# An antibody against the strands of a Hahella DUF6916 protein

Let us begin with a phenylalanine. It lay on a β-strand of our target, a DUF6916 domain-containing protein from Hahella, in a site that mixed hydrophobic side chains with glutamates. We will follow a ranked series of antibody Fv variants against that site. Every structure and binding effect here was predicted by a model, and none is an experimental finding.

The target sequence: MFTHDQFQSNQDKTFYATYDSSQPPLELTLVEVSDKKELGGGFESFSVIFKAGKDKGLMPQQTCAVKNDNCGAHDIFIVPVAEKDDCYLYESVFSYKVGN

The starting Fv: VH: EVTLKESGPALVKPTQTLTLTCTFSGFSLSNPVLGVGWIRQPPGKALEWLANIDHEDKKYYNPSLKNRLTISKDTSKNQVVLTMTNMDPVDTATYYCARVKFTYYDVWGQGTMVTVSS VL: DIQMTQSPSSLSASVGDRVTITCLASEDIFRVLAWYQQKPGKAPKLLIFAARRLQSGVPSRFSGSGSGTDYTLTISSLQPEDFATYYCQQGFLDRYTFGGGTKVEIK

Predicted structure:
């Protein structure tokens, strides 16, 4: 799974989401990495925001393969959260046990 | 500017089929972030989701009711239609249509009260 | 189905009080959560979407927070017009569920 450090090191870099095999991967720009937050029970959480242009349409909420040249490829859950004039914003939330 | 309005019968007999029409204006279902959904509320009780339809004509139903529900759209008329079969007095409720934006209902109709009784 | 357990079911508070309403999801919903306000005889009104994002035209005294299974709606300084029932709604997995509602009464 992607780590908080991997996202922090790749701020403003491109990630590629493959969710429709009939189309090229969607280009996602990583625009925000949140601070870590304690959830209790030894769990932490953080979130990231991606930006994508509208030319390929909206990616609906789903788990899909996302890759980055520096971080490798992982399946992550992605949710559209905003429409701007020229882009959509997407959020992924990560929760994990500290020490794993 | 964005409006939705529910229309249909106010009284339905048990076992009959209910057909409700949502007529909307100020937006288009060709927009991929938008859809239309149906929610009901029995008097004095909580909201219950029924169904959604999106820009690609994908249909989503409450699993506990899905064998009784059909949702469809007519984009040329700006209408979404809900059909619910085998009505029962427990289905008495206010029925709302609402615009879905992503996964949230950002604009609601005024609702229409449907009473199911003999 | 994802159960949404809302608490409290009702509360009484004075104008100016800070009010907190909680929703617990039966599983992680990844912040795919909305809060609605409903006044008697009226349709619900969207307040908060994506757990923490304020809908346009909603006063800034309303805020949302949470992740995982635990979500909170806060009214920082209760006003007389905030007397209403509040509902949470999850939209994860395209099978939407509403909470049972929280009725807020002014003392």
């Amino acid at each position: 799974m992607f780590t908080h450090d991997q996202f922090q090191s790749n701020q403003d870099k491109t990630f590629y989401a493959t969710y429709d095999s009939s189309q090229p991967p969607l280009e996602l720009t990583l625009v925000e990495v949140s601070d870590k937050k304690e959830l209790g029970g030894g769990f932490e959480s953080f979130s990231v925001i991606f930006k994508a242009g509208k030319d390929k349409g909206l990616m609906p909420q789903q788990t899909c393969a996302v890759k980055n040249d520096n971080c490798g490829a992982h399946d992550i859950f992605i949710v559209p959260v905003a429409e701007k004039d020229d882009c959509y914003l997407y959020e992924s939330v990560f929760s994990y046990k500290v020490g794993n | 500017e964005v409006t939705l309005k529910e229309s249909g019968p106010a009284l339905v007999k048990p076992t009959q089929t209910l057909t409700l029409t949502c007529t909307f204006s100020g937006f288009s279902l060709s927009n991929p972030v938008l859809g239309v959904g149906w929610i009901r509320q029995p008097p004095g009780k909580a909201l219950e989701w029924l169904a959604n339809i999106d820009h690609e004509d994908k249909k989503y139903y409450n699993p506990s009711l899905k064998n009784r529900l059909t949702i469809s759209k007519d984009t040329s008329k700006n209408q979404v239609v809900l059909t619910m079969t085998n009505m029962d007095p427990v289905d008495t409720a206010t029925y709302y249509c609402a615009r879905v934006k992503f996964t949230y209902y950002d604009v609601w109709g005024q609702g229409t009260m449907v009473t199911v009784s003999s | 189905d994802i159960q949404m357990t809302q608490s409290p079911s009702s509360l009484s508070a004075s104008v100016g009080d800070r009010v907190t309403i909680t929703c617990l999801a039966s599983e992680d919903i990844f912040r795919v959560l909305a809060w609605y306000q409903q006044k008697p005889g009226k349709a619900p009104k969207l307040l908060i979407f994506a757990a923490r994002r304020l809908q346009s035209g909603v006063p800034s005294r309303f805020s949302g927070s949470g992740s995982g299974t635990d979500y909170t709606l806060t009214i920082s300084s209760l006003q007389p017009e905030d007397f209403a029932t509040y509902y949470c709604q999850q939209g994860f997995l395209d099978r939407y569920t509403f909470g049972g509602g929280t009725k807020v009464e002014i003392k």

Binder residues carry H: or L: for the heavy or light chain, and target residues have no prefix. Numbering runs sequentially along each chain and follows no antibody scheme. Each candidate was compared with its parent, the best design up to that point.

## The light-chain loops over the strands

The first candidate paired L:R31K with L:R53L, and the predicted effect was negative. In the parent, L:R31 of CDR-L1 formed a hydrogen bond to S47 and a salt bridge with E91 while resting on V93, and L:R53 of CDR-L2 lay against V81. The candidate could not be placed reliably. Lysine keeps the charge but lacks arginine's broad hydrogen-bonding group, a plausible cost, although the two mutations were not separated here.

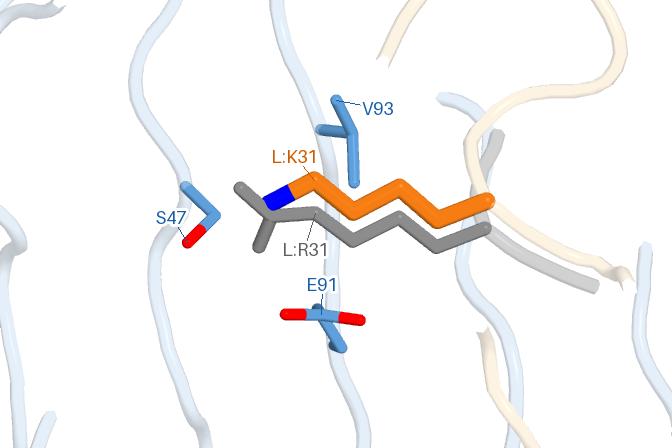
L:R31K near S47, E91 and V93, with the old side chain in gray, the new one in orange and target residues in blue. Dashes in these pictures mark polar contacts in a single prediction; the text follows the consensus of the predictions, so the two can differ.

L:V32I, next door in CDR-L1, was predicted to be beneficial and was carried forward. Isoleucine sat on V79 just as valine had. Elsewhere, L:L93 gained contact with F77, and H:P32 lost its packing against L58. The extra carbon may have adjusted how the Fv settled on the hydrophobic strand.

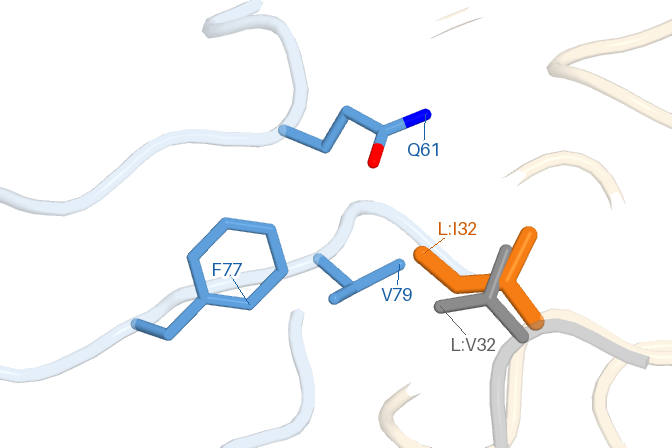
L:V32I with target residues Q61, F77 and V79.

L:I32K together with L:G91Y was predicted to be strongly deleterious. The parent's isoleucine covered V79, and the backbone of L:G91 in CDR-L3 hydrogen-bonded to Q61. No dependable arrangement emerged for the candidate. A charge over valine or a bulky ring in place of glycine could each have been responsible.

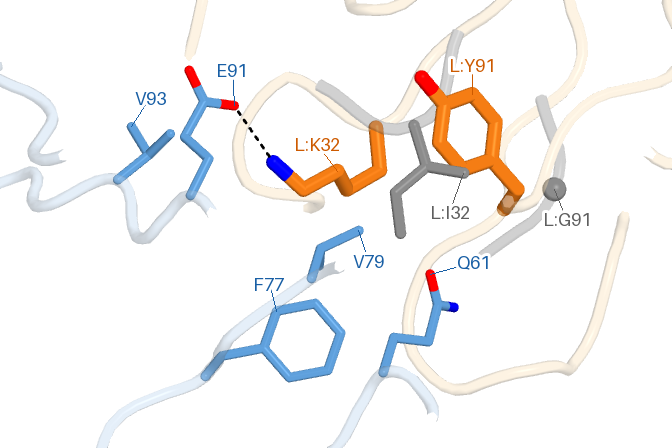
L:I32K and L:G91Y amid Q61, F77, V79, E91 and V93.

For L:F30V alone, the predicted effect was strongly negative. This CDR-L1 phenylalanine had rested against F77, the ring we began with, and with valine the binding geometry became uncertain. A short, branched side chain probably could not supply the same reach or flat surface.

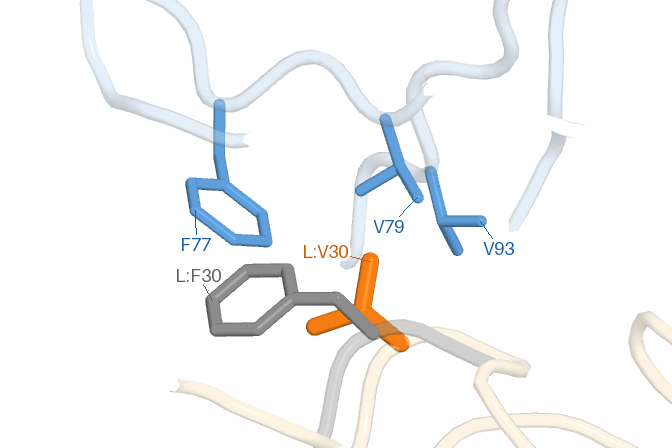
L:F30V beside F77, V79 and V93.

## Around V81, E83 and Y88

Moving to CDR-H1, H:V33W was predicted to be highly deleterious. Valine had nestled among L58, E83 and Y88, whereas the tryptophan candidate had no trustworthy placement. The simplest reading is that the indole was too large for that space.

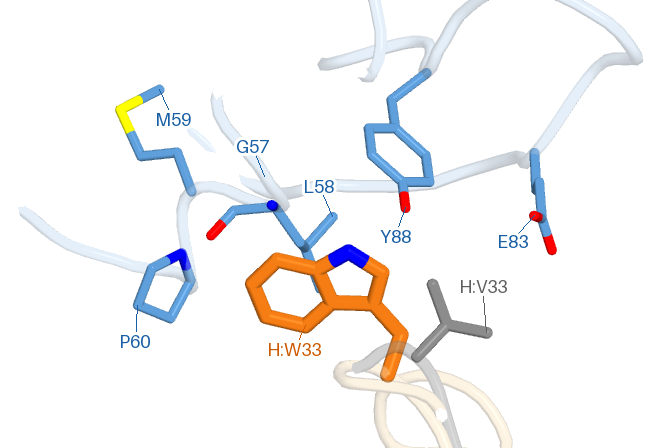
H:V33W laid onto the parent's pose, with target residues including L58, E83 and Y88.

H:V33T combined with L:R53L had a positive predicted effect, and both mutations entered the parent. Threonine kept only Y88 among valine's partners, and leucine merely grazed V81, where arginine had packed. The gains appeared elsewhere: H:K101 in CDR-H3 formed a salt bridge with E83, and L:I32 reached F77. A more polar neighbour may have suited E83, but neither mutation can take the credit alone.

Recall that L:R53L also appeared in the first candidate. Its acceptance here shifts suspicion there toward L:R31K, although the backgrounds differed.

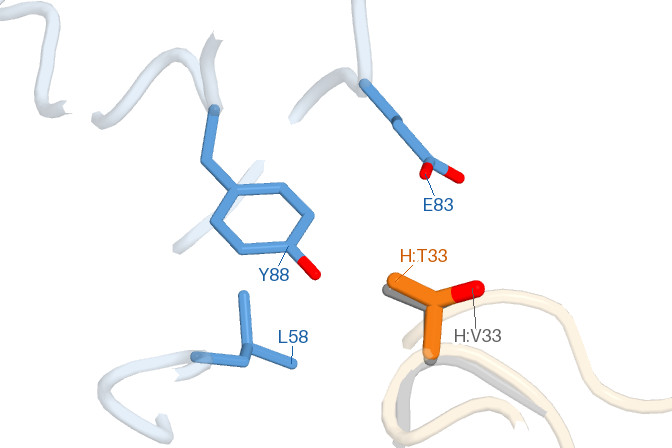
H:V33T among L58, E83 and Y88.

At the same CDR-L2 position, L:L53K was predicted to be strongly deleterious. Leucine had only brushed V81, yet with lysine the model could not settle on a complex. The contacts do not explain this. Nor does positive charge alone, since earlier parents had carried arginine here.

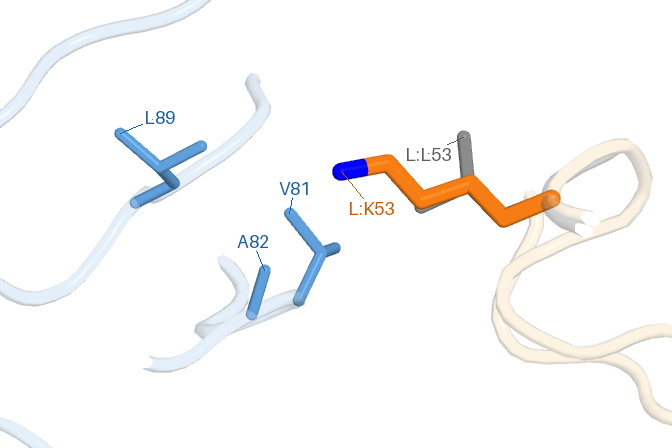
L:L53K superimposed on the parent's pose, near V81, A82 and L89.

## The CDR3 loops and neighbouring CDR-L1

The predicted effect of L:L93D was large and negative. In the parent, this CDR-L3 leucine leaned on F77 while its backbone hydrogen-bonded to Q61. Aspartate made no lasting contact with the target, and the bond from the L:G91 backbone to Q61 disappeared too. Notice that a side-chain change cost backbone interactions, which suggests that leucine's packing had helped hold the loop in position.

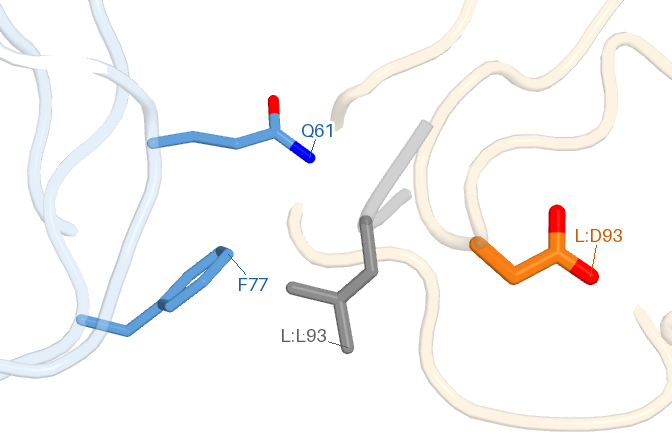
L:L93D next to Q61 and F77.

In CDR-H3, H:F102R was predicted to be severely deleterious. The phenylalanine had touched L58 and the whole stretch of P80, V81, A82 and E83. Arginine yielded no convincing bound structure. Even with a glutamate nearby, a flexible, charged side chain was probably a poor match for this largely nonpolar patch.

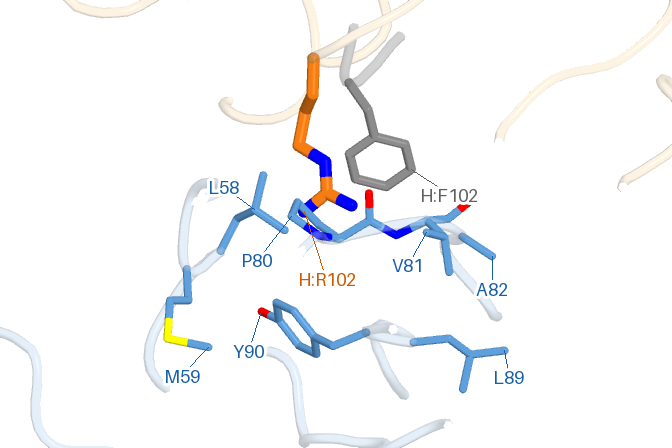
H:F102R laid onto the parent's pose, with target residues including L58, P80, V81 and A82.

The next candidate carried L:R31Y and L:F92I, with a strongly negative predicted effect. L:R31 had engaged S47, E91 and V93, and L:F92 of CDR-L3 had lain against F77. The new contacts could not be assigned with confidence. Tyrosine cannot form the salt bridge and isoleucine has no ring, so either loss, or both, may have mattered.

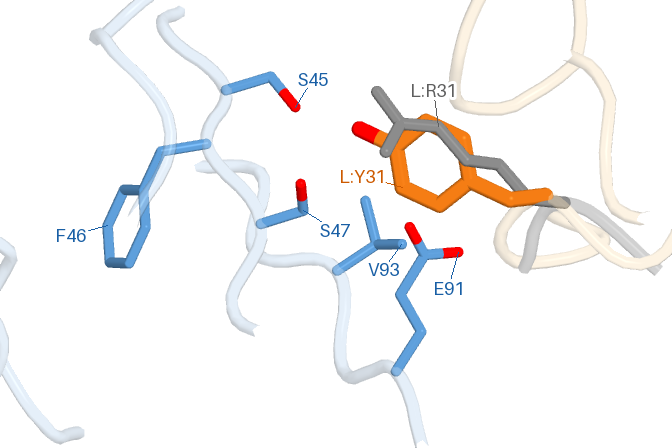
L:R31Y overlaid on the parent's pose, with target residues including S47, E91 and V93.

Back in CDR-L1, L:F30L was predicted to be highly deleterious. Leucine still contacted F77, but L:I32 no longer did, and a new salt bridge between L:R52 and the target's E32 evidently did not compensate. So keeping a contact did not guarantee keeping its value. Taken with the valine result, this suggests that the position favored an aromatic ring over aliphatic bulk.

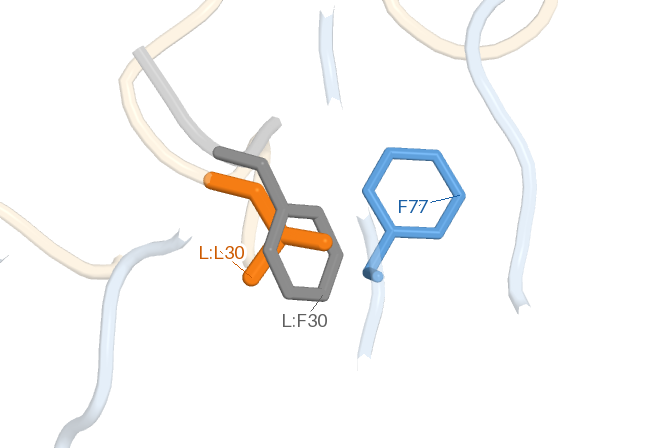
L:F30L and the target's F77.

When H:F102L was paired with L:L93I, the predicted effect was sharply negative. The parent used these positions to cover L58 and P80 through E83 on one side, and F77 and Q61 on the other. The candidate's placement was unresolved. Both mutations preserved hydrophobicity, so shape was the likely issue, whether through the missing ring or the shifted branch point.

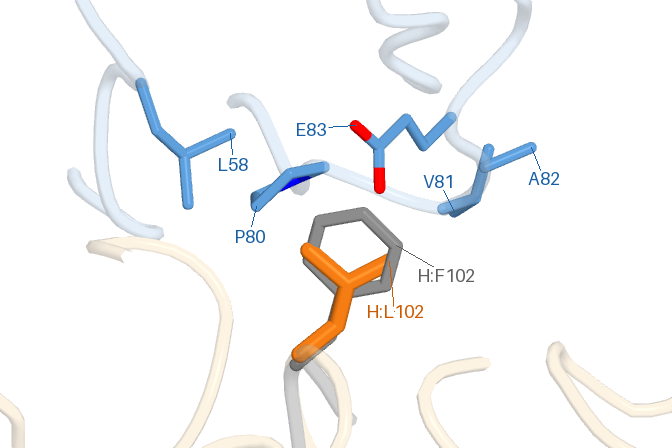
H:F102L set onto the parent's pose, beside L58, P80, V81, A82 and E83.

L:I32H with L:D94T was predicted to be strongly deleterious. Isoleucine had spanned F77 and V79, whereas L:D94 in CDR-L3 had only skimmed Q61. No reliable complex was obtained. A polar imidazole at a hydrophobic contact is the more obvious suspect, but the threonine was never tested separately.

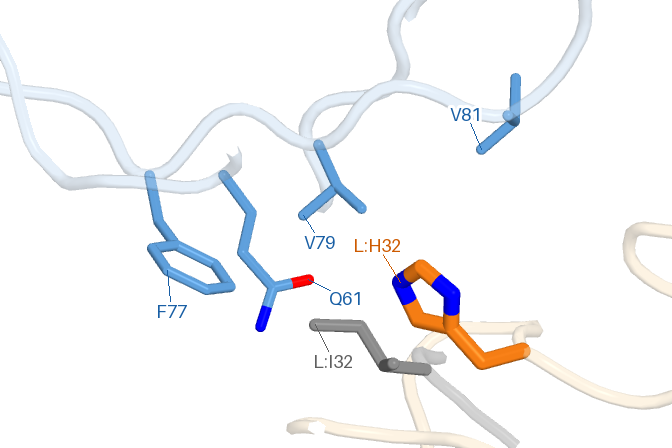
L:I32H with Q61, F77, V79 and V81.

## CDR-H1 beside E83

H:T33S was predicted to be beneficial, and this candidate became the parent. Threonine had rested on Y88, while serine instead hydrogen-bonded to E83, and H:F102 added Y88 to its contacts. Removing a methyl group may have freed the hydroxyl to face the carboxylate while leaving room for the phenylalanine.

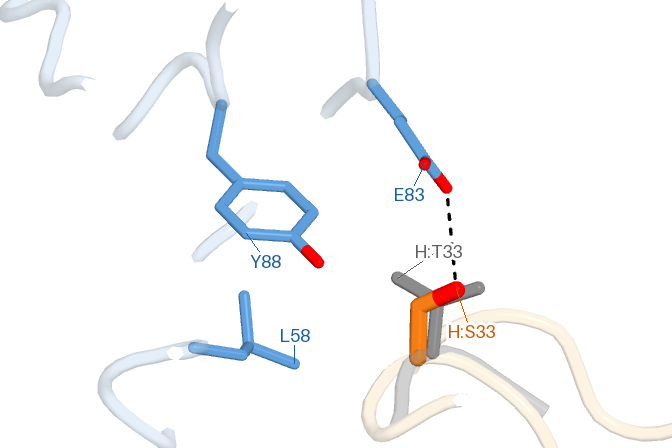
H:T33S near L58, E83 and Y88.

For H:P32A together with H:S33D, the predicted effect was strongly negative. Proline had made glancing contact with L58 and Y88, and alanine held no steady contact. Aspartate lay against L58, and the hydrogen bond to E83 was gone. Repulsion between carboxylates is a reasonable inference, though losing proline could also have loosened the loop.

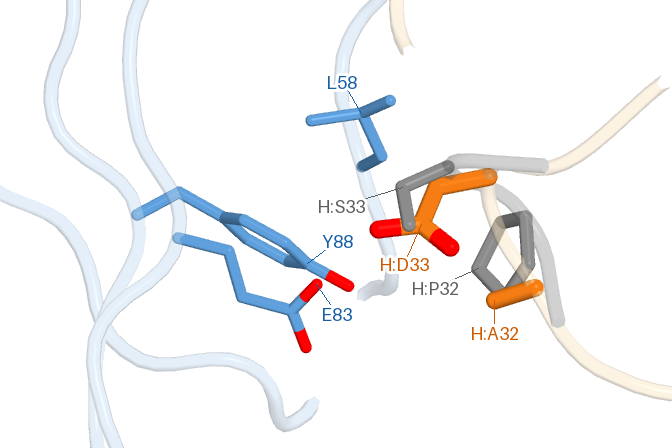
H:P32A and H:S33D with L58, E83 and Y88.

## The interface as a whole

The best design overall was the H:T33S candidate, whose predicted binding was far better than that of the starting Fv. Relative to the start, it carried H:V33S, L:V32I and L:R53L, and its interface was modelled with confidence.

Its sequence: VH: EVTLKESGPALVKPTQTLTLTCTFSGFSLSNPSLGVGWIRQPPGKALEWLANIDHEDKKYYNPSLKNRLTISKDTSKNQVVLTMTNMDPVDTATYYCARVKFTYYDVWGQGTMVTVSS VL: DIQMTQSPSSLSASVGDRVTITCLASEDIFRILAWYQQKPGKAPKLLIFAARLLQSGVPSRFSGSGSGTDYTLTISSLQPEDFATYYCQQGFLDRYTFGGGTKVEIK

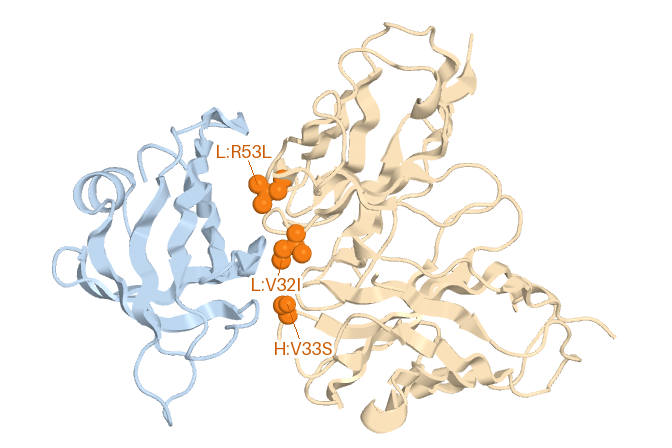
The whole final complex, with the target in pale blue, the binder in pale orange and the side chains that differ from the start as orange spheres.

So what did this target want? The predictions favored aromatic rings on two hydrophobic patches: L:F30 against F77, and H:F102 across L58, P80 through E83, and Y88. Around the first, they favored nonpolar packing, with L:F92 and L:L93 on F77 and L:I32, in preference to valine, on V79.

The favored design also gave the polar residues partners. E83 received a small hydroxyl from H:S33 and a positive charge from H:K101. E91 paired with L:R31 and L:R52, S47 bonded to L:R31, and Q61 met the backbone of L:G91 and L:L93.

The predictions argued against aliphatic replacements for L:F30, a bulky ring in place of H:S33, arginine in place of H:F102, aspartate in place of L:L93 and lysine in place of L:L53. Replacing L:R31 or L:G91, making L:I32 polar, or putting an acid beside E83 also looked unfavorable, though that evidence came only from paired mutations.